Reshaping a nanobody against an acylphosphatase

The target is an acylphosphatase from an Armatimonadota bacterium.

Target sequence: MSSIIYRATIVVIGRVQGVGFRYWTVAEVHALRLPVTGTVRNQADGSVEVVAESADRSAIEQLLARLATGPGLARVDAVHPIYESSVERRYTDFKVSF

The site combines a helical surface, including E61, Q62, L64, A65, R66, A68 and T69, with a neighboring strand region running from R75 to Y83. The binder is a 125-residue nanobody, numbered sequentially rather than by an antibody scheme.

Starting design: QVQLVESGGGLVQAGGSLRLSCAASGRTFSIFLMGWFRQAPGKEREFVAAIIWSSGYTYYADSVKGRFTISRDNAKNTVYLQMNSLKPEDTAVYYCAAFAYTPSGGQPPILKYYWGQGTQVTVSS

Co-folded model of the target and the binder:
């Protein structure tokens, strides 16, 4: 049996759209060399949704810590993480979706 | 909820050092990370440093990397910011922050910021 895959579905609430949040998130994953796959998108209610999958739970925790601060123009007020374990990997890269 | 009490601010000459402390009380077992933000007059609050409570991983703003060190004492529920090689541009009100889960009540978990009252750091040339 190979490694367990963890998934976090993370809803970011605040002044988080129109401030470069989605592009910044992809850049942070790459710059920190996080072994995560997934997606980031704007939601109709003004929030940003991030889905992150990894065999490395610590990598998801590190991404969550970065999302808590956001890029310089963002104001993050709250974050709703929902965790799942032992999932089938859904994503092969980490990118913006629309 | 979480209450945060800061200490250690003051006036210091450029090149000097200062150590800030922030003690957390209340529902401290719910803390995901603690850290420091700062705000100079007429500017927006900016991130300085943070530490993930469970793992001890640390993060720094580029402007303070190599000069500031964040650390924690789990037994005292306290976070520290050691500030070395201080510059006049470090002058600001420094706010302790905790990013913590809200109390349970059948709702999905939410992480929210809790803030201290701030402590003034002034670096003279």
């Amino acid at each position: 049996m190979s490694s367990i895959i963890y998934r976090a579905t993370i809803v970011v609430i605040g002044r988080v759209q129109g401030v470069g949040f989605r592009y910044w998130t992809v850049a942070e994953v790459h710059a920190l060399r996080l072994p995560v796959t997934g997606t980031v998108r704007n939601q109709a209610d003004g929030s940003v949704e991030v889905v992150a999958e990894s065999a490395d739970r610590s990598a998801i925790e590190q991404l969550l810590a970065r999302l808590a601060t956001g890029p310089g123009l963002a104001r993050v007020d709250a974050v709703h993480p929902i965790y799942e374990s032992s999932v089938e990997r859904r994503y092969t890269d980490f990118k913006v979706s629309f | 909820q979480v209450q945060l009490v800061e200490s250690g601010g003051g006036l210091v000459q450029a090149g000097g050092s200062l150590r800030l402390s922030c003690a957390a009380s209340g529902r401290t077992f719910s803390i995901f990370l603690m850290g420091w933000f700062r705000q100079a007059p007429g500017k927006e609050r900016e991130f300085v440093a943070a530490i993930i409570w469970s793992s001890g991983y640390t993060y720094y703003a580029d402007s303070v990397k190599g000069r500031f060190t964040i650390s924690r004492d789990n037994a005292k529920n306290t976070v520290y910011l050691q500030m070395n090689s201080l510059k006049p541009e470090d002058t600001a009100v420094y706010y302790c922050a905790a990013f913590a889960y809200t109390p349970s009540g059948g709702q999905p978990p939410i992480l929210k910021y809790y803030w201290g009252q701030g402590t003034q750091v002034t670096v003279s040339s």

All structures and outcomes here are computed, and none reflects a measured affinity. Each trial makes replacements in the best nanobody so far, called the working design, and is compared with it.

Trial 1 changes CDR2: S to I at position 54, S to D at 55 and Y to F at 57. S54 hydrogen-bonds to the target's E61, S55 grazes it, and Y57 rests on the target's Q62. Is this a neutral change for binding?

Prediction: No, it is detrimental, and no reliable pose emerges. Isoleucine cannot keep the side-chain hydrogen bond, and aspartate may repel the target's E61, but the effects cannot be separated.

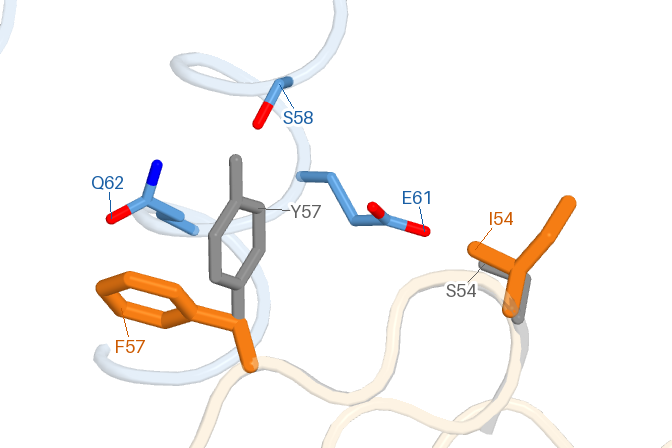
Y to F at 57 and S to I at 54, overlaid on the earlier pose near target S58, E61 and Q62, with old side chains gray, new ones orange and target residues blue. Throughout, dashed lines are the polar contacts of just the one model drawn; some don't hold up in repeat predictions, and the text doesn't count them.

Trial 2 makes I to M at position 110 and L to R at 111, in CDR3. I110 lies against the target's H80, while L111 contacts target L64 and P81 and forms a backbone hydrogen bond with V79. Is the variant a stronger or weaker binder?

Prediction: Weaker, with an uncertain placement. Putting a charge among nonpolar target residues is a plausible cost, though methionine may contribute.

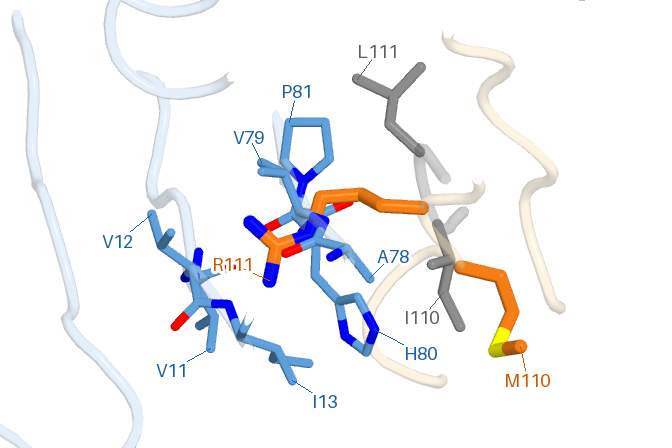
L to R at 111 and I to M at 110, overlaid on the earlier pose near target A78 to P81.

Trial 3 pairs S to T at position 55, at the fringe of the target's E61, with I to H at 110, against the target's H80. Does this weaken or strengthen the grip?

Prediction: It weakens it, and the model cannot settle on a pose. The more polar histidine may pack less well, but neither replacement is tested alone.

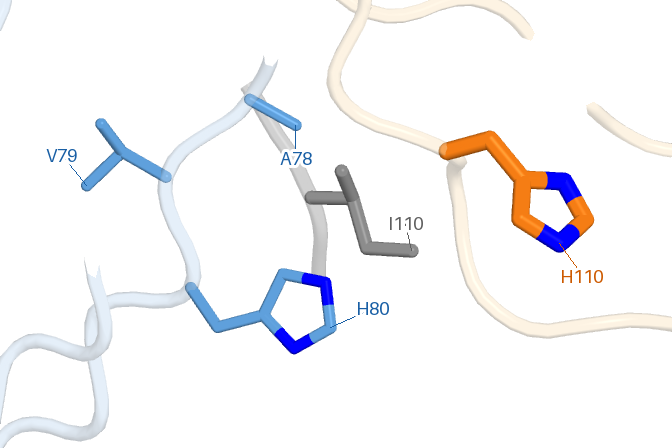
I to H at 110, overlaid on the earlier pose beside target A78, V79 and H80.

Trial 4 is L to A at position 33, a CDR1 residue that only brushes the target's A68. Is affinity expected to increase?

Prediction: No, a decrease is expected, with no trustworthy pose. So faint a contact hardly explains this; leucine may help support the surrounding loops.

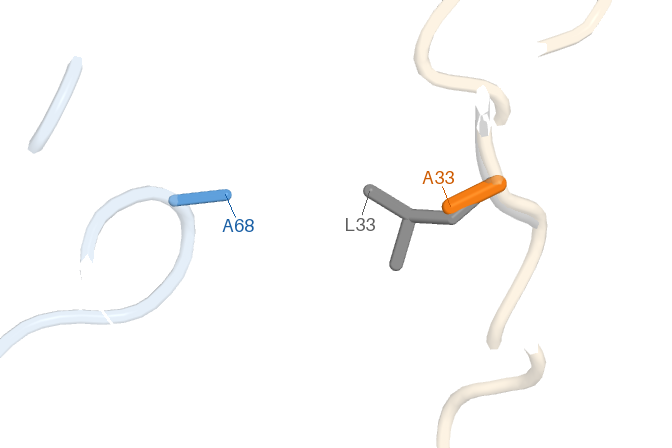
L to A at 33, overlaid on the earlier pose near target A68.

Trial 5 is F to I at position 32, where the CDR1 ring sits against the target's E61, L64 and A65. How does this affect the favorability of binding?

Prediction: It goes down, and the docking becomes uncertain. Both residues are hydrophobic, so the size and flat shape of phenylalanine probably matter.

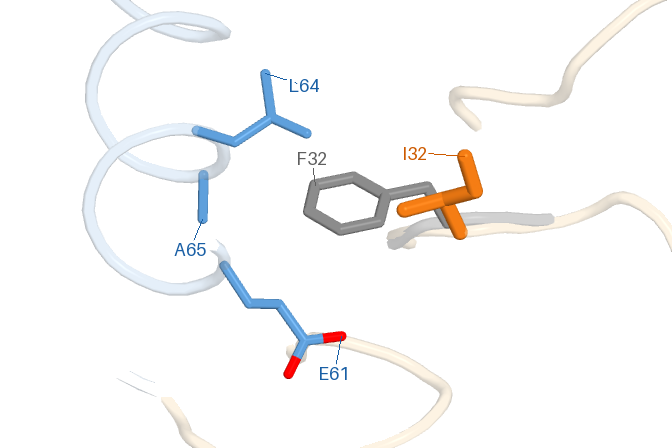
F to I at 32, overlaid on the earlier pose with target E61, L64 and A65.

Trial 6 is I to Y at position 52, a CDR2 residue nestled against the target's E61, Q62 and A65. Would this make the binder worse or better?

Prediction: Worse, with no dependable pose. The space against the helix may be shaped for isoleucine and too tight for a ring.

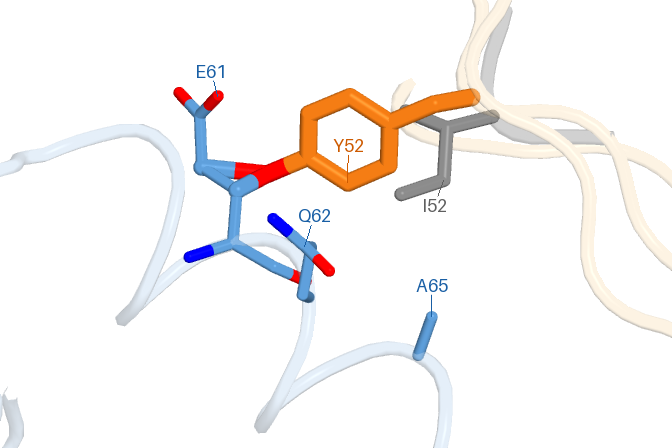
I to Y at 52, with target E61, Q62 and A65.

Trial 7 combines Y to R at position 101 with I to L at 110. Y101, in CDR3, skims the target's P81 and Y83, and I110 meets its H80. Is the pair neutral for binding?

Prediction: No, it is detrimental, leaving the placement unresolved. Either the lost ring or the shifted branching could be responsible.

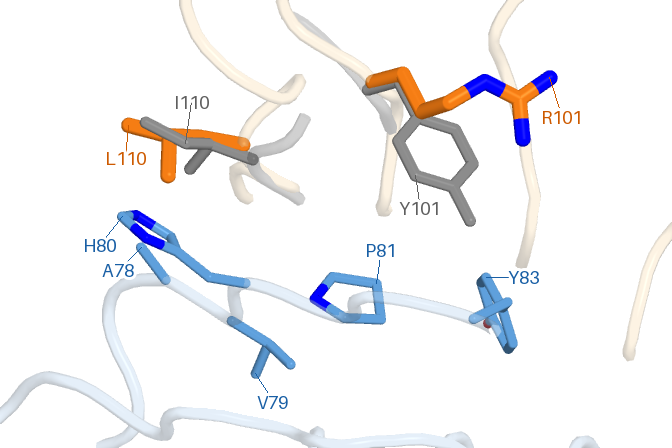
Y to R at 101 and I to L at 110, overlaid on the earlier pose near target H80, P81 and Y83.

Trial 8 is L to W at position 111, which touches the target's L64 and P81 and pairs with the backbone of its V79. Does the variant bind more strongly or more weakly?

Prediction: More weakly, and without a credible pose. Tryptophan is probably too bulky here and could push the paired backbones apart.

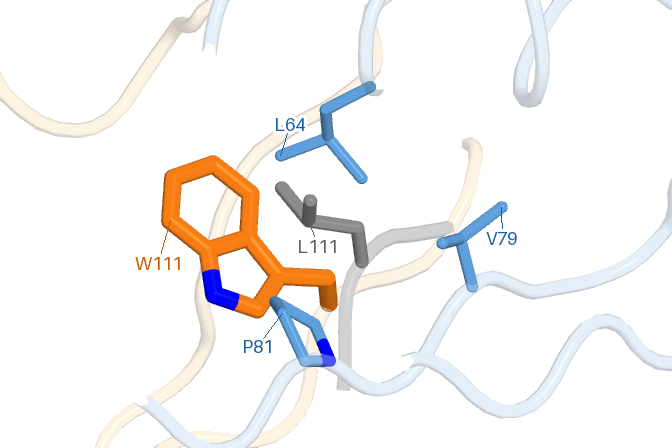
L to W at 111, with target L64, V79 and P81.

Trial 9 makes F to L at position 32 and Y to M at 59. F32 covers the target's E61, L64 and A65, and Y59, in CDR2, covers its Q62, A65 and R66. Does the grip loosen or tighten?

Prediction: It loosens, and the pose is in doubt. Both replacements remove a flat ring from the helix face, and either may be costly.

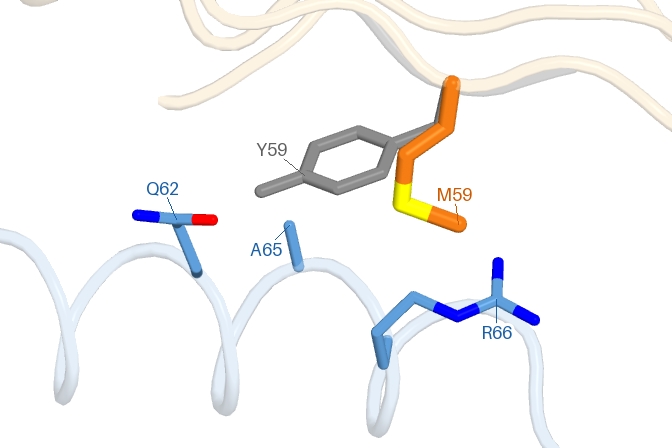
Y to M at 59, overlaid on the earlier pose with target Q62, A65 and R66.

Trial 10 is Y to S at position 57, whose ring leans on the target's Q62. Should we expect higher affinity?

Prediction: No, lower, with no convincing pose. Serine offers a hydroxyl but little packing surface, suggesting that the ring is what counts.

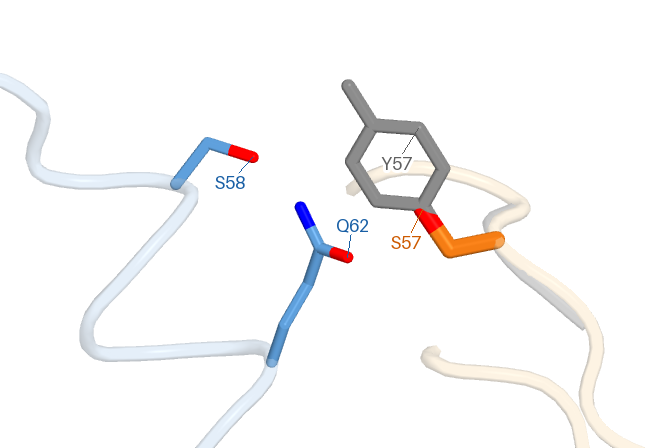
Y to S at 57, overlaid on the earlier pose near target S58 and Q62.

Trial 11 is I to P at position 52, facing the target's E61, Q62 and A65. What happens to the favorability of binding?

Prediction: It falls, and no clear pose forms. Proline has less reach and may distort the backbone. Together with the tyrosine result, this suggests a close fit for isoleucine.

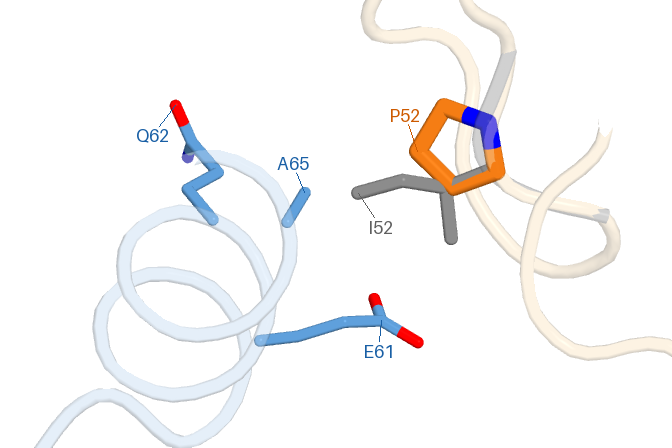
I to P at 52, overlaid on the earlier pose with target E61, Q62 and A65.

Trial 12 makes F to Y at position 32, Y to F at 57 and L to R at 111. The old residues respectively meet the target's E61, L64 and A65; its Q62; and its L64, V79 and P81. Would binding be worse or better?

Prediction: Worse, with the docking unsettled. Arginine among nonpolar residues is again a suspect, but the trial does not isolate it.

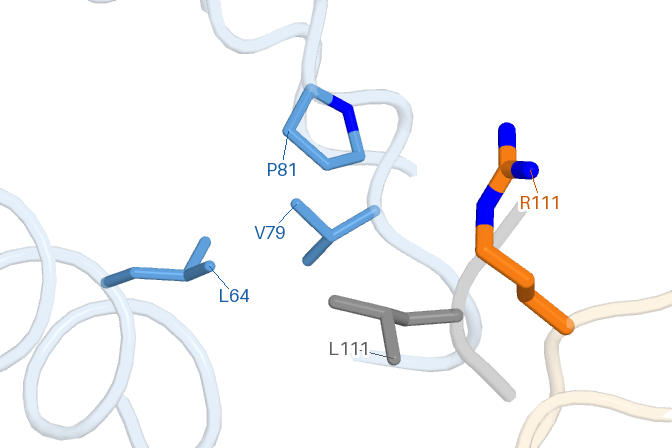
L to R at 111, overlaid on the earlier pose with target L64, V79 and P81.

Trial 13 is G to Y at position 106, a CDR3 residue with no lasting contact to the target. Is this neutral as far as binding goes?

Prediction: No, it is highly beneficial, and Y106 enters the working design. The tyrosine makes no consistent target contact either, so contacts do not explain the gain. Replacing a flexible glycine may help the loop hold a useful shape.

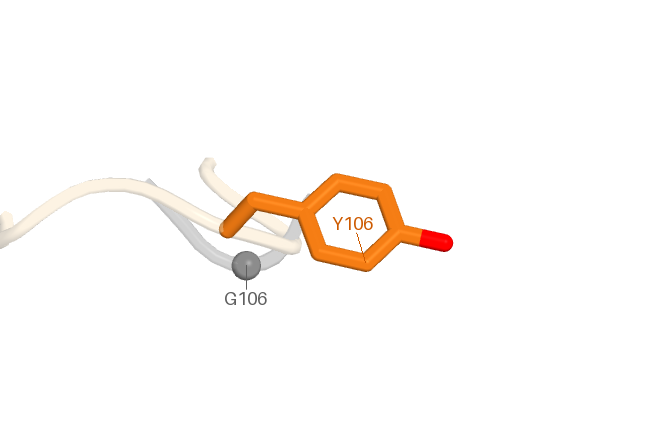
G to Y at 106, with no target residue close enough to be drawn.

Trial 14 is Y to R at position 113 in CDR3. Y113 lies on the target's A68 and hydrogen-bonds to its backbone. Is this variant stronger or weaker than the working design?

Prediction: Stronger, and R113 is kept. It packs against the target's D77, forms a salt bridge and a backbone-to-backbone hydrogen bond with it, and also bonds to the backbone of target V76. These links apparently outweigh the nearby positive charge of target R75 and the packing lost by binder F99, I110 and L111 on target V79, A78 and P81, respectively.

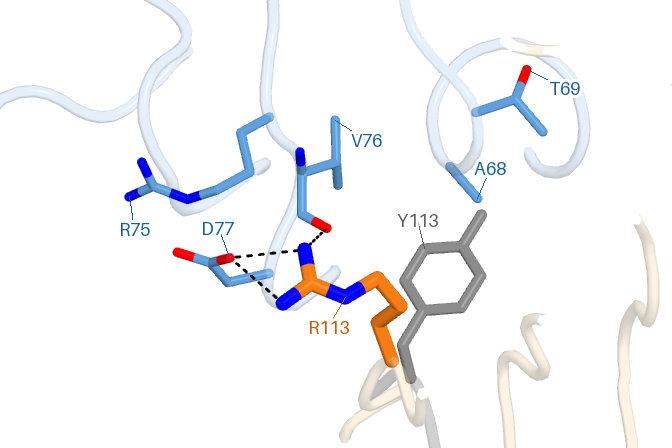
Y to R at 113, with target A68, T69, R75, V76 and D77.

Trial 15 is K to R at position 112, where the lysine just reaches the target's D77. Does this weaken or strengthen the hold?

Prediction: Neither, it is essentially unchanged, so K112 stays. Arginine brushes the target's D77 and A78, and trading one positive charge for another at the periphery probably alters little.

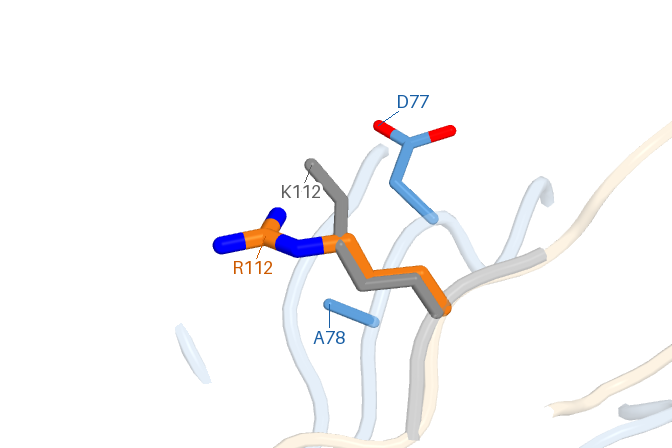
K to R at 112, with target D77 and A78.

Trial 16 pairs F to I at position 32 with R to Y at 113. F32 sits on the target's E61, L64 and A65, while R113 engages its V76 and D77. Is a rise in affinity expected?

Prediction: No, a large drop is expected, and no reliable pose remains. Each residue has already compared poorly on its own, so losing both the ring and the salt bridge likely matters.

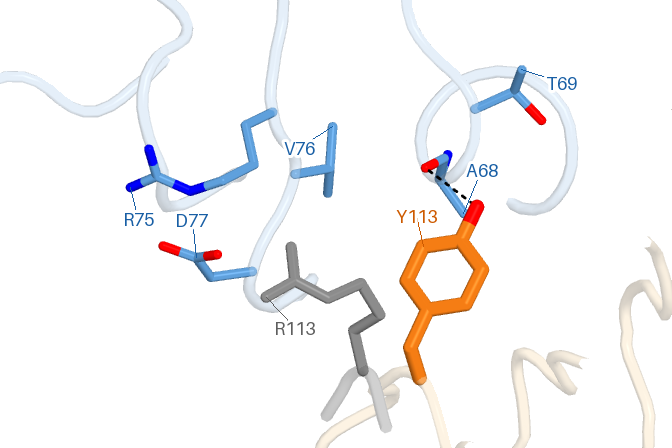
R to Y at 113, with target A68, T69, R75, V76 and D77.

Trial 17 makes Y to F at position 57, I to L at 110 and R to W at 113. The old residues touch the target's Q62, its H80, and its V76 and D77, respectively. How is the favorability of binding affected?

Prediction: It drops sharply, with an uncertain pose. Tryptophan cannot form the salt bridge to target D77, a likely cost, though the other replacements may share the blame.

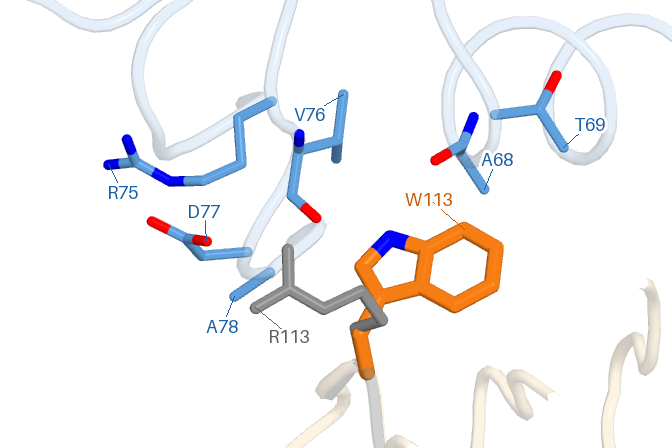
R to W at 113, overlaid on the earlier pose near target A68 and R75 to A78.

Trial 18 makes Y to F at both positions 57 and 59. Y57 rests on the target's Q62, and Y59 now contacts its L32, A65 and R66. Would the binder become worse or better?

Prediction: Better, and both are carried forward. The rings keep those contacts, and F59 also reaches target Q62. Dropping the hydroxyls may allow closer packing, though neither replacement can take sole credit. F57 also appeared in three losing combinations, which shows how little a group's result says about one member.

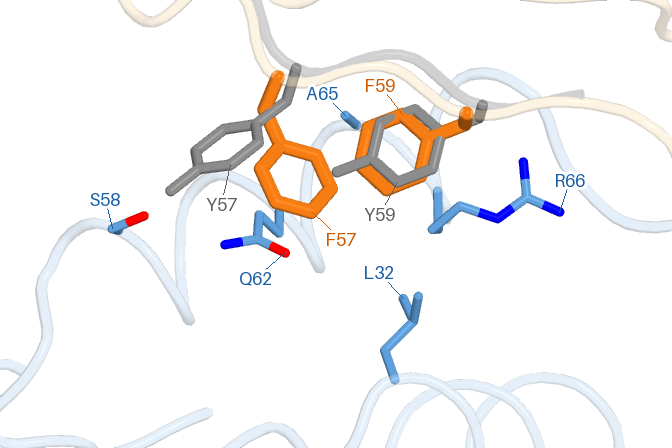
Y to F at 59 and 57, with target L32, S58, Q62, A65 and R66.

Trial 19 makes P to G at position 109, L to M at 111 and K to R at 112. P109 grazes the target's H80 and P81, and K112 its D77. L111 packs against target L64 and V79 and pairs with the latter's backbone. Is this set neutral for binding?

Prediction: No, it is beneficial, and all three are kept. M111 retains leucine's contacts and adds target P81, while G109 and R112 remain marginal. Elsewhere, binder S54 regains its hydrogen bond to target E61, and binder F99 and Q107 gain packing on target A78 and I82. Flexible methionine and glycine may let the loop settle closer. R112 alone was neutral, but the credit cannot be divided.

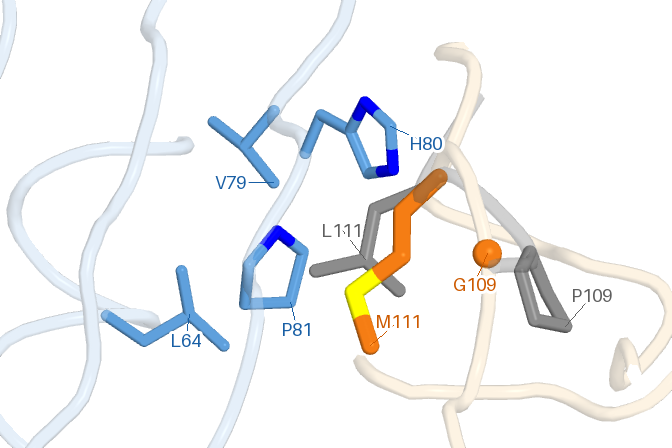
L to M at 111 and P to G at 109, with target L64, V79, H80 and P81.

This last variant is the best overall, with a confidently modelled interface and far better predicted binding than the start. It carries F57, F59, Y106, G109, M111, R112 and R113.

Final design: QVQLVESGGGLVQAGGSLRLSCAASGRTFSIFLMGWFRQAPGKEREFVAAIIWSSGFTFYADSVKGRFTISRDNAKNTVYLQMNSLKPEDTAVYYCAAFAYTPSGYQPGIMRRYWGQGTQVTVSS

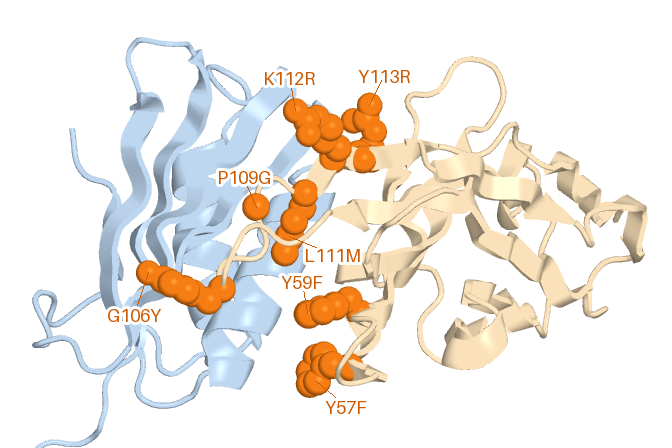
The final complex, with the target pale blue, the binder pale orange and side chains that differ from the start as orange spheres.

Against the target's helix from E61 to T69, the predictions favor close, mostly nonpolar packing from the binder: phenylalanine at 32, leucine at 33, isoleucine at 52 and rings at 57 and 59, best as a phenylalanine pair. Binder S54 adds a hydrogen bond to target E61, and framework F37 and F47 cover target T69.

Along the target's strand, they favor arginine at binder position 113 for target D77, and a medium-sized hydrophobic residue at 111 that packs on target L64 and P81 while pairing with the backbone of V79. Binder F99, Q107, P108 and I110 complete this surface, and tyrosine at 106 is strongly favored despite lacking steady contact.

The predictions disfavor shrinking binder positions 32, 33 or 57, tyrosine or proline at 52, tryptophan at 111 and a return to tyrosine at 113. Arginine at 111 and replacements at 110 also look unpromising, although they are only tried in combinations.